Target, general stress protein CsbD from Gammaproteobacteria (possibly one domain of it): MSIPSVDEIKGKWKQQVGAAKIAWGKLTEDELLKLEGHQQKLAGLVQERYAVTRDEAEKQVKTFFEKN
Starting design, an antibody Fv with a VH and a VL chain: VH: EVKLVESGGGLVKLGGSLKLSCAASGFTFSDHPMSWVRQTPEKRLELVAAITKSGSAAYYPDTVKGLFTISRDNAKNTLYLQMSRLKSEDTALYYCTRLEYRDGPGPFLGYWGQGTSVTVSS VL: DIVLTQSTSSLSASLGDRVTITCRASQDDSNYLSWYQQRPDGTVKLLIYYASNLESGVPSRFSGSGSGTDYSLTITNLEQEDIATYFCQQFSFSTGVTFGGGTKLEIK

Structure prediction before any mutation:
Amino acid sequence: MSIPSVDEIKGKWKQQVGAAKIAWGKLTEDELLKLEGHQQKLAGLVQERYAVTRDEAEKQVKTFFEKN
Amino acid sequence: EVKLVESGGGLVKLGGSLKLSCAASGFTFSDHPMSWVRQTPEKRLELVAAITKSGSAAYYPDTVKGLFTISRDNAKNTLYLQMSRLKSEDTALYYCTRLEYRDGPGPFLGYWGQGTSVTVSS
Amino acid sequence: DIVLTQSTSSLSASLGDRVTITCRASQDDSNYLSWYQQRPDGTVKLLIYYASNLESGVPSRFSGSGSGTDYSLTITNLEQEDIATYFCQQFSFSTGVTFGGGTKLEIK
């Protein structure tokens, strides 16, 4: 399996936004789309919006991407 | 008084299609994400679809992905579930539910309709 | 995948009793666990969200507790109207919404 390109990551992310929006109701669809699948940016947004630790935000994001 | 009323259930053959409806009243429908939850004859509950408040994005578990389609008409205050290529394991009571959020992530199911029954027969 | 186990499928109790219904998650994910009451006529009502928060309009004799993998619903001063099947439900970032198998509460 080759390392996915930036364009492949962006394309897969569009398919995952529905699940992400349902999981993180405080995040808007526009905010999620702008992340383009960048997991660390998502963790930062979760940390900020939900006022959780960075470790907790990273755990949520890691768990989400393991199965979606 | 939040009210959710499902309809469209019935007897359908294996491989057939069916479209369920849920009429919503007593709240601003377009402000709330919605979902469908089914209860099998063995009494197990499963969320089978969820949709954002605008209808622009949806979630499906792998069990029904590609087979069920959730949609909504916010002008008519109605939620839909289109079911295709129905199997015997799709026999269930189908509930319309309103998704709730609080300060944390993760939805829960604040309001449930009475359910509409779907029986898939050979 | 997260599996929710309600180890007791049926429970009998007397009016006025204190009963505890348990729900165990297969792995420690979060406190995003909810409890629902399904009456014999099929109507379903939210009781508890986020493990321990009582939903508005639910009698205070209902309470929820737990964290990590072990959660419980407690009903004090059991009343006839509490005859129902009780389901736990967890949201997981990996598996989404999952439900326990239910615990049917009956009056002796």
């Amino acid at each position: 399996m080759s390392i996915p390109s930036v364009d492949e990551i962006k394309g897969k992310w569009k398919q995952q936004v529905g699940a992400a929006k349902i999981a993180w109701g405080k995040l808007t669809e526009d905010e999620l789309l702008k992340l383009e699948g960048h997991q660390q940016k998502l963790a930062g947004l979760v940390q900020e919006r939900y006022a959780v630790t960075r470790d907790e935000a990273e755990k949520q994001v890691k768990t989400f991407f393991e199965k979606n | 008084e939040v009210k959710l009323v499902e309809s469209g259930g019935g007897l359908v053959k294996l491989g057939g299609s069916l479209k369920l409806s849920c009429a919503a009243s007593g709240f601003t429908f377009s402000d709330h994400p919605m979902s469908w939850v089914r209860q099998t004859p063995e009494k197990r509950l499963e969320l089978v679809a969820a949709i954002t408040k605008s209808g622009s994005a949806a979630y499906y578990p792998d069990t029904v992905k590609g087979l069920f389609t959730i949609s909504r008409d916010n002008a008519k205050n109605t939620l839909y579930l289109q079911m295709s290529r129905l199997k015997s394991e799709d026999t269930a009571l189908y509930y319309c539910t309103r998704l709730e959020y609080r300060d944390g992530p993760g939805p829960f199911l604040g309001y449930w309709g009475q359910g509409t029954s779907v029986t898939v027969s050979s | 995948d997260i599996v929710l186990t309600q180890s007791t499928s049926s429970l009998s109790a007397s009016l006025g009793d204190r009963v505890t219904i348990t729900c165990r998650a297969s792995q420690d994910d979060s406190n995003y666990l909810s409890w629902y009451q399904q009456r014999p006529d099929g109507t379903v009502k939210l009781l508890i969200y986020y493990a321990s928060n009582l939903e508005s309009g639910v009698p205070s004799r209902f309470s929820g507790s737990g964290s990590g993998t072990d959660y419980s619903l407690t009903i004090t001063n059991l009343e006839q109207e509490d005859i129902a099947t009780y389901f736990c439900q967890q949201f997981s970032f990996s598996t989404g919404v999952t439900f326990g198998g239910g615990t049917k509460l009956e009056i002796k």

The modelled site on the target is mostly helical. Its helices offer Val17, Gly18, Ala19, Ile22 and Ala23 as a small, largely apolar surface, with Phe64 and Tyr50 adding aromatic rings. Charged residues lie around it: Lys14, Lys21 and Lys67 are basic, Glu29 and Asp30 acidic. Trp24, Gly25, Lys26 and the terminal Asn68 sit in loops.

In the starting design, VH Ala50, Tyr101 and Pro107 lie against target Ile22, and VH Ser56 hydrogen-bonds to target Glu29. VL Phe91 rests on target Ala23, while VL Phe93 reaches a wider patch: Ala23, Trp24, Gln60, Thr63 and Phe64. VL Asp1 forms a salt bridge with target Lys67. Antibody residues are numbered sequentially along each chain, not by an antibody scheme. Structures and binding outcomes alike are computed, not measured, and may be mistaken.

The first trial joins VH p.Tyr101Ser, in CDR-H3, with VL p.Phe93Met, in CDR-L3. Predicted binding is strongly reduced, and the working design stays as it was. Tyr101 had touched target Ile22 and Gly25 and hydrogen-bonded to the Ile22 backbone; Phe93 had covered its aromatic-rich patch. The model places neither replacement with confidence. Both mutations remove an aromatic ring, a plausible cause, but their shares cannot be separated.

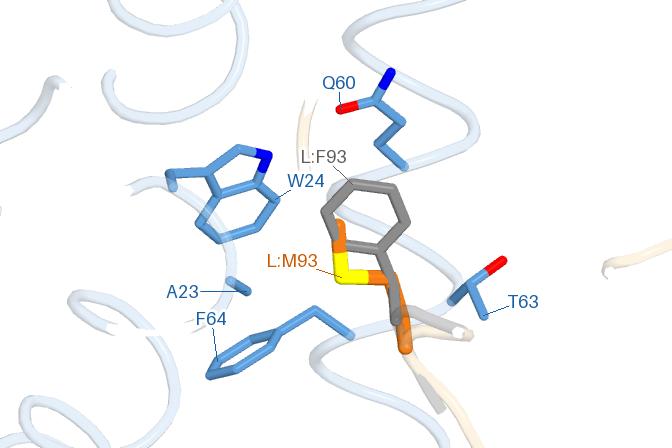
VL p.Phe93Met near target Ala23, Trp24, Gln60, Thr63 and Phe64, with the old side chain gray, the new one orange and the target's residues blue. Dashes in these pictures mark polar contacts in a single prediction; the text goes by what most predictions agree on, which may be fewer bonds.

The next trial pairs VH p.Leu99Phe, in CDR-H3, with VL p.Phe91Leu, in CDR-L3. It ranks far lower than the working design, which is kept. Leu99 had only grazed target Ile22, whereas Phe91 had rested on target Ala23. Neither new side chain settles into a reliable position. The swap adds a ring on VH and removes one on VL, and the pair does not show which matters more.

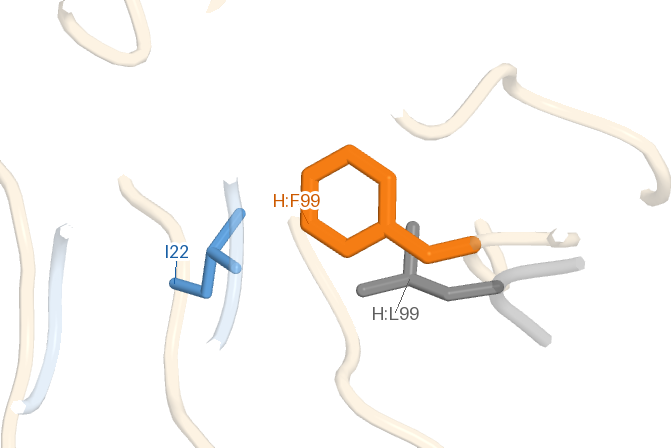
VH p.Leu99Phe beside target Ile22.

VL p.Gly96Leu, also in CDR-L3, is then tried alone. Predicted binding is improved, so Leu96 joins the working design. Gly96 made no lasting contact with the target; Leu96 lies against target Ala19, and the backbone of neighboring VL Ser94 gains a hydrogen bond to target Asn68. An apolar side chain probably suits this apolar part of the helix.

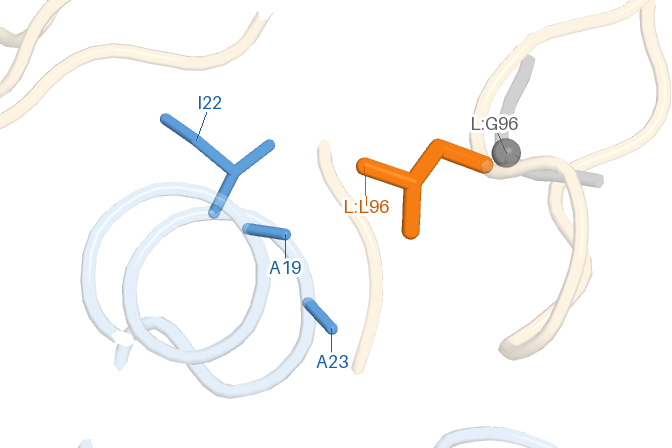
VL p.Gly96Leu near target Ala19, Ile22 and Ala23.

With Leu96 in place, VL p.Phe93Ile tests the central aromatic position by itself. The variant strongly underperforms in silico, and Phe93 is retained. Its contacts with target Ala23, Trp24, Gln60, Thr63 and Phe64 give way to an Ile whose position is uncertain. Ile is apolar too, so the missing ring is the likelier problem.

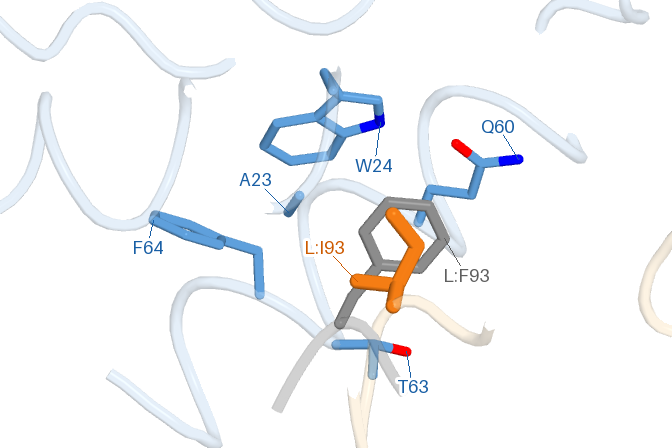
VL p.Phe93Ile near target Ala23, Trp24, Gln60, Thr63 and Phe64.

VH p.Leu99Tyr returns to CDR-H3 as a single mutation. Predicted binding is again strongly reduced, and Leu99 remains. Here the contacts offer no explanation: Tyr99 lies against target Ile22, which Leu99 merely grazed. The larger ring may fit poorly, but the contact list does not show it.

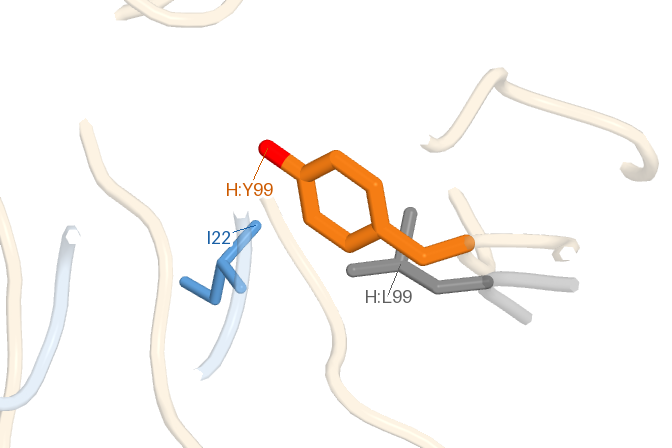
VH p.Leu99Tyr beside target Ile22.

Another trial combines VH p.Ala58Pro, in CDR-H2, with VL p.Phe93Leu. The double mutant ranks far below the working design, which is unchanged. Ala58 had made only slight contact with target Gly18 and Ala19, while Phe93 had its broad contact patch. Both replacements are placed without confidence. Losing the Phe93 ring may contribute, as Leu is apolar but not aromatic; the effect of Pro58 stays unknown.

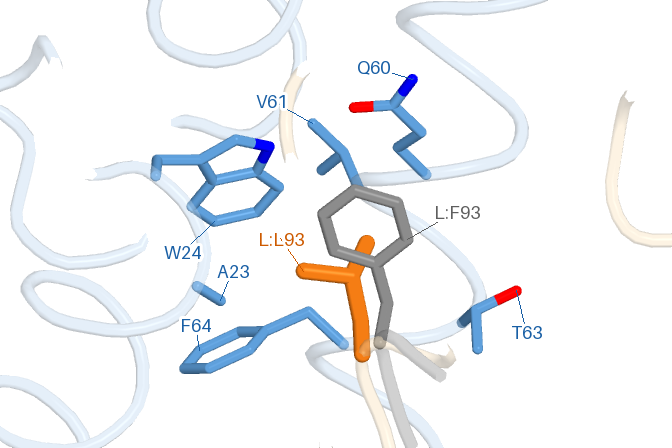
VL p.Phe93Leu near target Ala23, Trp24, Gln60, Val61, Thr63 and Phe64.

VH p.Tyr101Trp keeps an aromatic residue in CDR-H3 but enlarges it. In silico it underperforms the working design, and Tyr101 is kept. Trp101 retains every listed contact: it touches target Ile22 and Gly25 and hydrogen-bonds to the Ile22 backbone. The contacts therefore do not account for the result, though the extra bulk might.

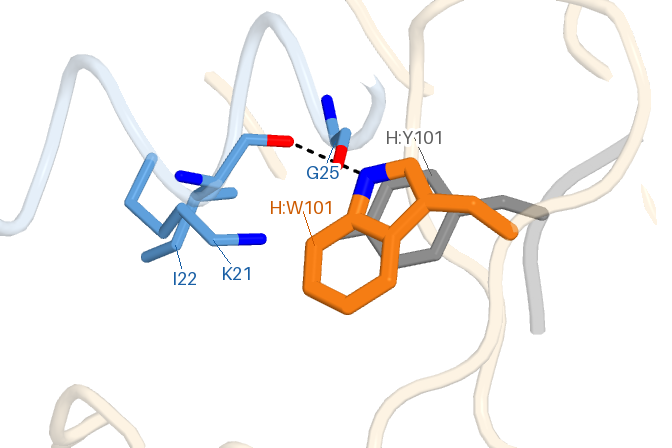
VH p.Tyr101Trp near target Lys21, Ile22 and Gly25.

VH p.Asp103Trp, in CDR-H3, is tested together with VL p.Thr95Val, in CDR-L3. Predicted binding is essentially unchanged, and neither mutation is carried forward. At position 103 the hydrogen bond to target Lys26 comes from the VH backbone, which probably explains how it survives the change of side chain. Position 95 has no steady target contact before or after. Elsewhere, VL Leu96 gains target Ala23 while VH Ala50 loses target Ile22.

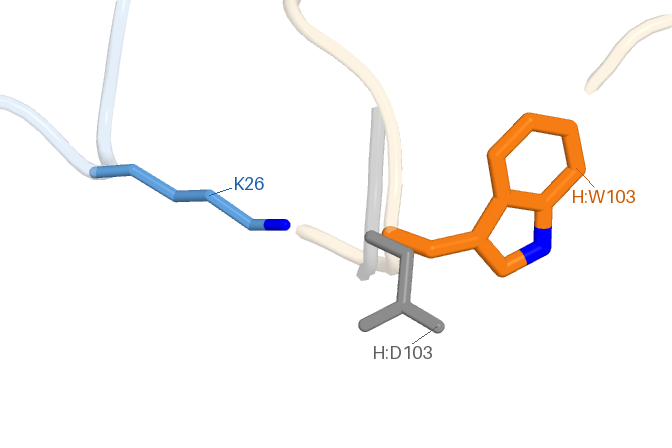
VH p.Asp103Trp beside target Lys26.

In VL p.Phe91Tyr, one aromatic residue replaces another in CDR-L3. The mutant ranks far lower than the working design, so Phe91 stays. Phe91 rests on target Ala23, but Tyr91 has no dependable placement. The added polar hydroxyl may be unwelcome beside this small apolar residue.

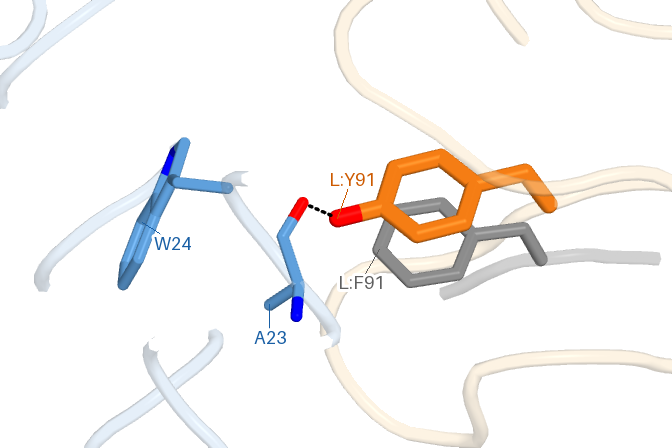
VL p.Phe91Tyr near target Ala23 and Trp24.

VH p.Ala50Ile, in CDR-H2, and VL p.Phe91Val come next as a pair. Predicted binding is reduced, and the working design is retained. Ile50 still touches target Ile22, whereas Val91 loses the steady contact Phe91 had with target Ala23. The hydrogen bonds from VH Ser56 to target Glu29 and from the VL Ser94 backbone to target Asn68 also disappear. The smaller, non-aromatic Val may play a part, but the pair leaves Ile50 unjudged.

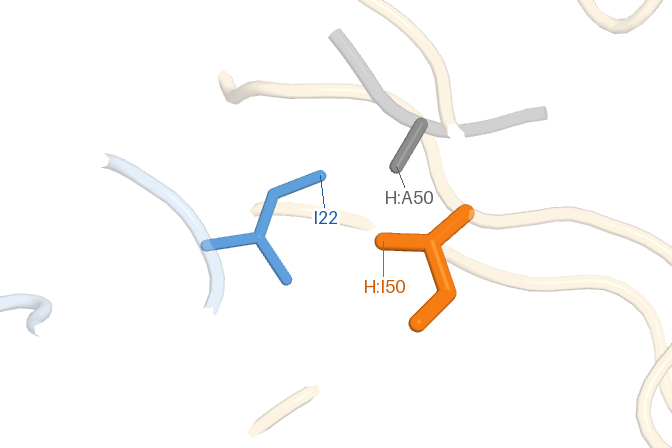
VH p.Ala50Ile beside target Ile22.

VH p.Gly104Asn stands alone in CDR-H3. It ranks level with the working design, which keeps Gly104. Both residues make only marginal contact with target Tyr50. Nearby VH Pro105 picks up target Trp24, but this brings no predicted advantage.

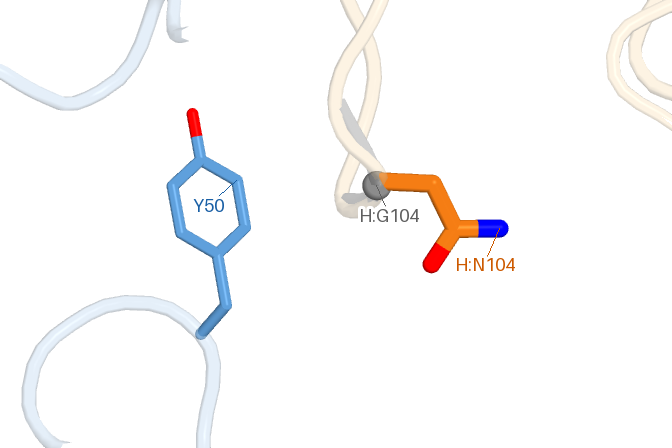
VH p.Gly104Asn beside target Tyr50.

VH p.Ala57Tyr, in CDR-H2, is combined with VH p.Gly104Arg, in CDR-H3. The pair outperforms the working design in silico, and both mutations are carried forward. Ala57 had grazed target Gly18 and Glu29; Tyr57 lies against target Val17 and Glu29. Arg104 still only brushes target Tyr50. VH Thr52 and Ser54 gain hydrogen bonds to target Glu29, while VH Ser56 loses its own. Tyr57 offers more contact surface than Ala, a likely help, though no trial isolates it from Arg104.

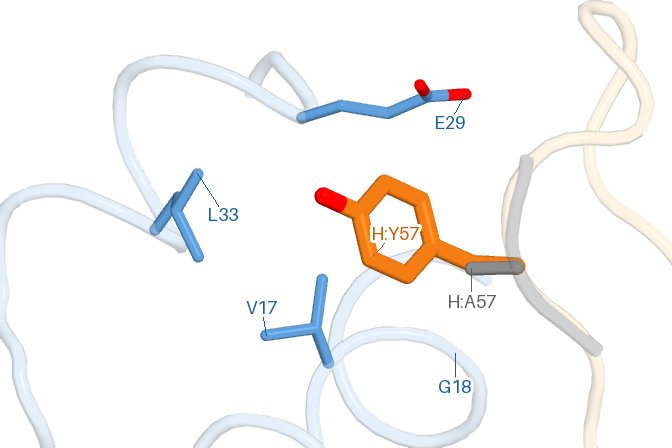
VH p.Ala57Tyr near target Val17, Gly18, Glu29 and Leu33.

On this updated background, VL p.Phe93Gln puts a polar side chain at the central VL position. Predicted binding is reduced, and Phe93 stays once more. Gln93 still touches target Trp24, Gln60, Thr63 and Phe64, and its backbone keeps the hydrogen bond to target Asn68, but contact with target Ala23 is lost. VL Ser94 also loses its backbone hydrogen bond to Asn68. As with Met, Ile and Leu, the aromatic ring is gone, which probably matters here.

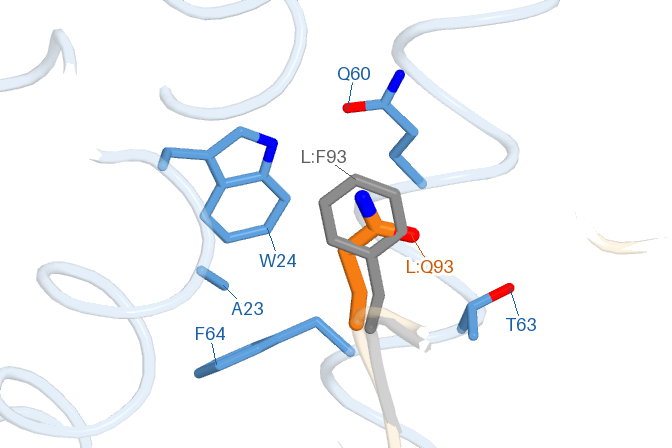
VL p.Phe93Gln near target Ala23, Trp24, Gln60, Thr63 and Phe64.

Two charged residues enter VH together: p.Pro33Asp, in CDR-H1, and p.Ser56Arg, in CDR-H2. Predicted binding is improved, and both become part of the working design. Pro33 had grazed target Ile22; Asp33 touches it more firmly and forms a salt bridge with target Lys21, although it also sits near the like-charged Glu29. Ser56 had little contact left with Glu29, whereas Arg56 forms salt bridges with target Glu29 and Asp30. Opposite charges plausibly help, but credit belongs to the pair. VH Tyr101 loses its hydrogen bond to the Ile22 backbone.

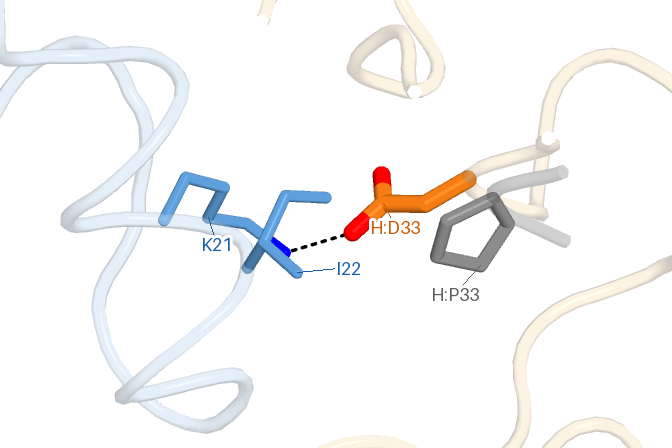
VH p.Pro33Asp near target Lys21 and Ile22.

VL p.Leu96Gly now reverses the earlier change at position 96. Predicted binding is unchanged, and the working design keeps Leu96. Gly96 gives up contact with target Ala19 and Ile22, and VL Asp1 loses its salt bridge with target Lys67. In return, the VH Lys53 backbone hydrogen-bonds to target Glu29, and VH Asp103 forms a salt bridge with target Lys26. These polar gains may offset the losses.

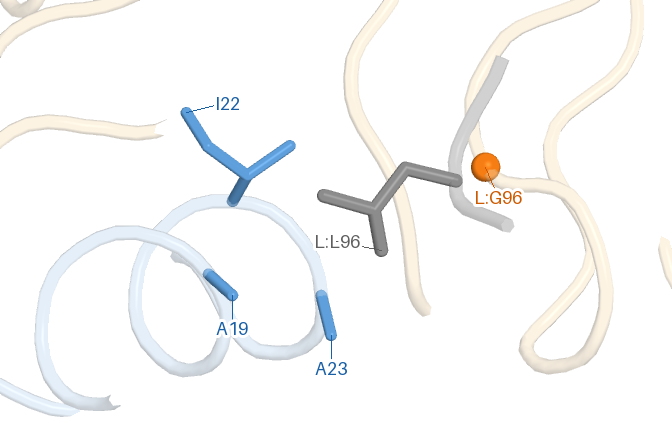
VL p.Leu96Gly near target Ala19, Ile22 and Ala23.

VH p.Thr52Leu and VH p.Ser54Phe together make CDR-H2 less polar. The double mutant performs on a par with the working design, which is kept. Both positions lose their hydrogen bonds to target Glu29. Leu52 instead touches target Gly18, Lys21 and Glu29, and Phe54 lies against Glu29. The added side-chain contact may compensate for the lost polar contacts.

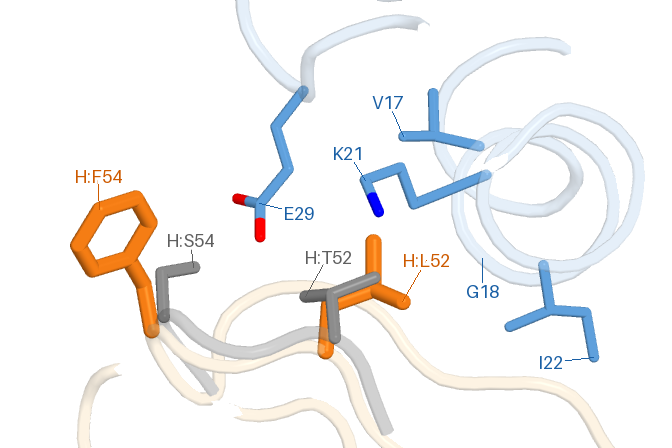
VH p.Thr52Leu/p.Ser54Phe near target Val17, Gly18, Lys21, Ile22 and Glu29.

That was the last trial. The overall best is the working design carrying VH p.Pro33Asp/p.Ser56Arg/p.Ala57Tyr/p.Gly104Arg and VL p.Gly96Leu, which ranks far higher in silico than the starting design.

Final design, VH and VL: VH: EVKLVESGGGLVKLGGSLKLSCAASGFTFSDHDMSWVRQTPEKRLELVAAITKSGRYAYYPDTVKGLFTISRDNAKNTLYLQMSRLKSEDTALYYCTRLEYRDRPGPFLGYWGQGTSVTVSS VL: DIVLTQSTSSLSASLGDRVTITCRASQDDSNYLSWYQQRPDGTVKLLIYYASNLESGVPSRFSGSGSGTDYSLTITNLEQEDIATYFCQQFSFSTLVTFGGGTKLEIK

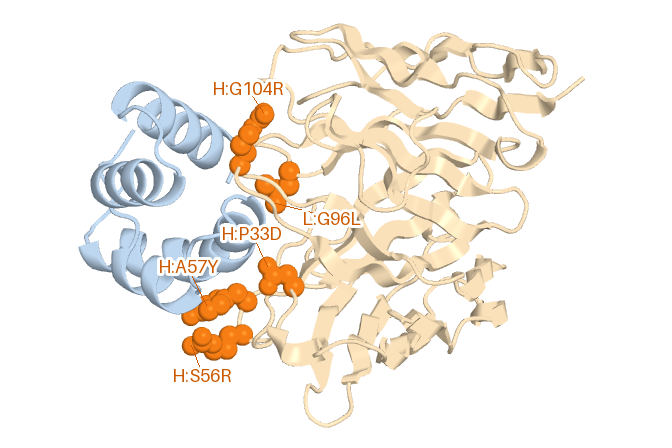
The whole final complex, with the target pale blue, the binder pale orange and the side chains that differ from the start shown as orange spheres.

For this target, the predictions favor a binder that sets apolar and aromatic side chains against the small-residue helix surface and opposite charges against its rim. VL Phe93 is the clearest anchor. Met, Leu, Ile and Gln all rank lower there, and Ile and Gln do so as single mutations, so an aromatic residue looks important, although no other aromatic was tried. VL 91 also favors Phe: Tyr alone is strongly disfavored, and the pairs containing Leu or Val fare worse too.

In CDR-H3, the predictions favor Leu at VH 99 over the bulkier Tyr, and Tyr at VH 101 over Trp, even though contact lists alone would not reveal either preference. A new contact is not, by itself, evidence of better predicted binding.

Around target Lys21, Glu29 and Asp30, acidic Asp33 and basic Arg56 on VH are favored as a pair, as are Tyr57 and Arg104; the individual contributions remain open. Asp33 also lies near Glu29, so acidic groups there need care. VH 52 and 54 appear to accept either small polar or larger apolar residues when changed together. VL Leu96 helps in the early background but is no better than Gly in the later one, so its value depends on its surroundings.

What the predictions advise against is removing the ring at VL 93, adding a hydroxyl at VL 91, or enlarging VH 99 or 101.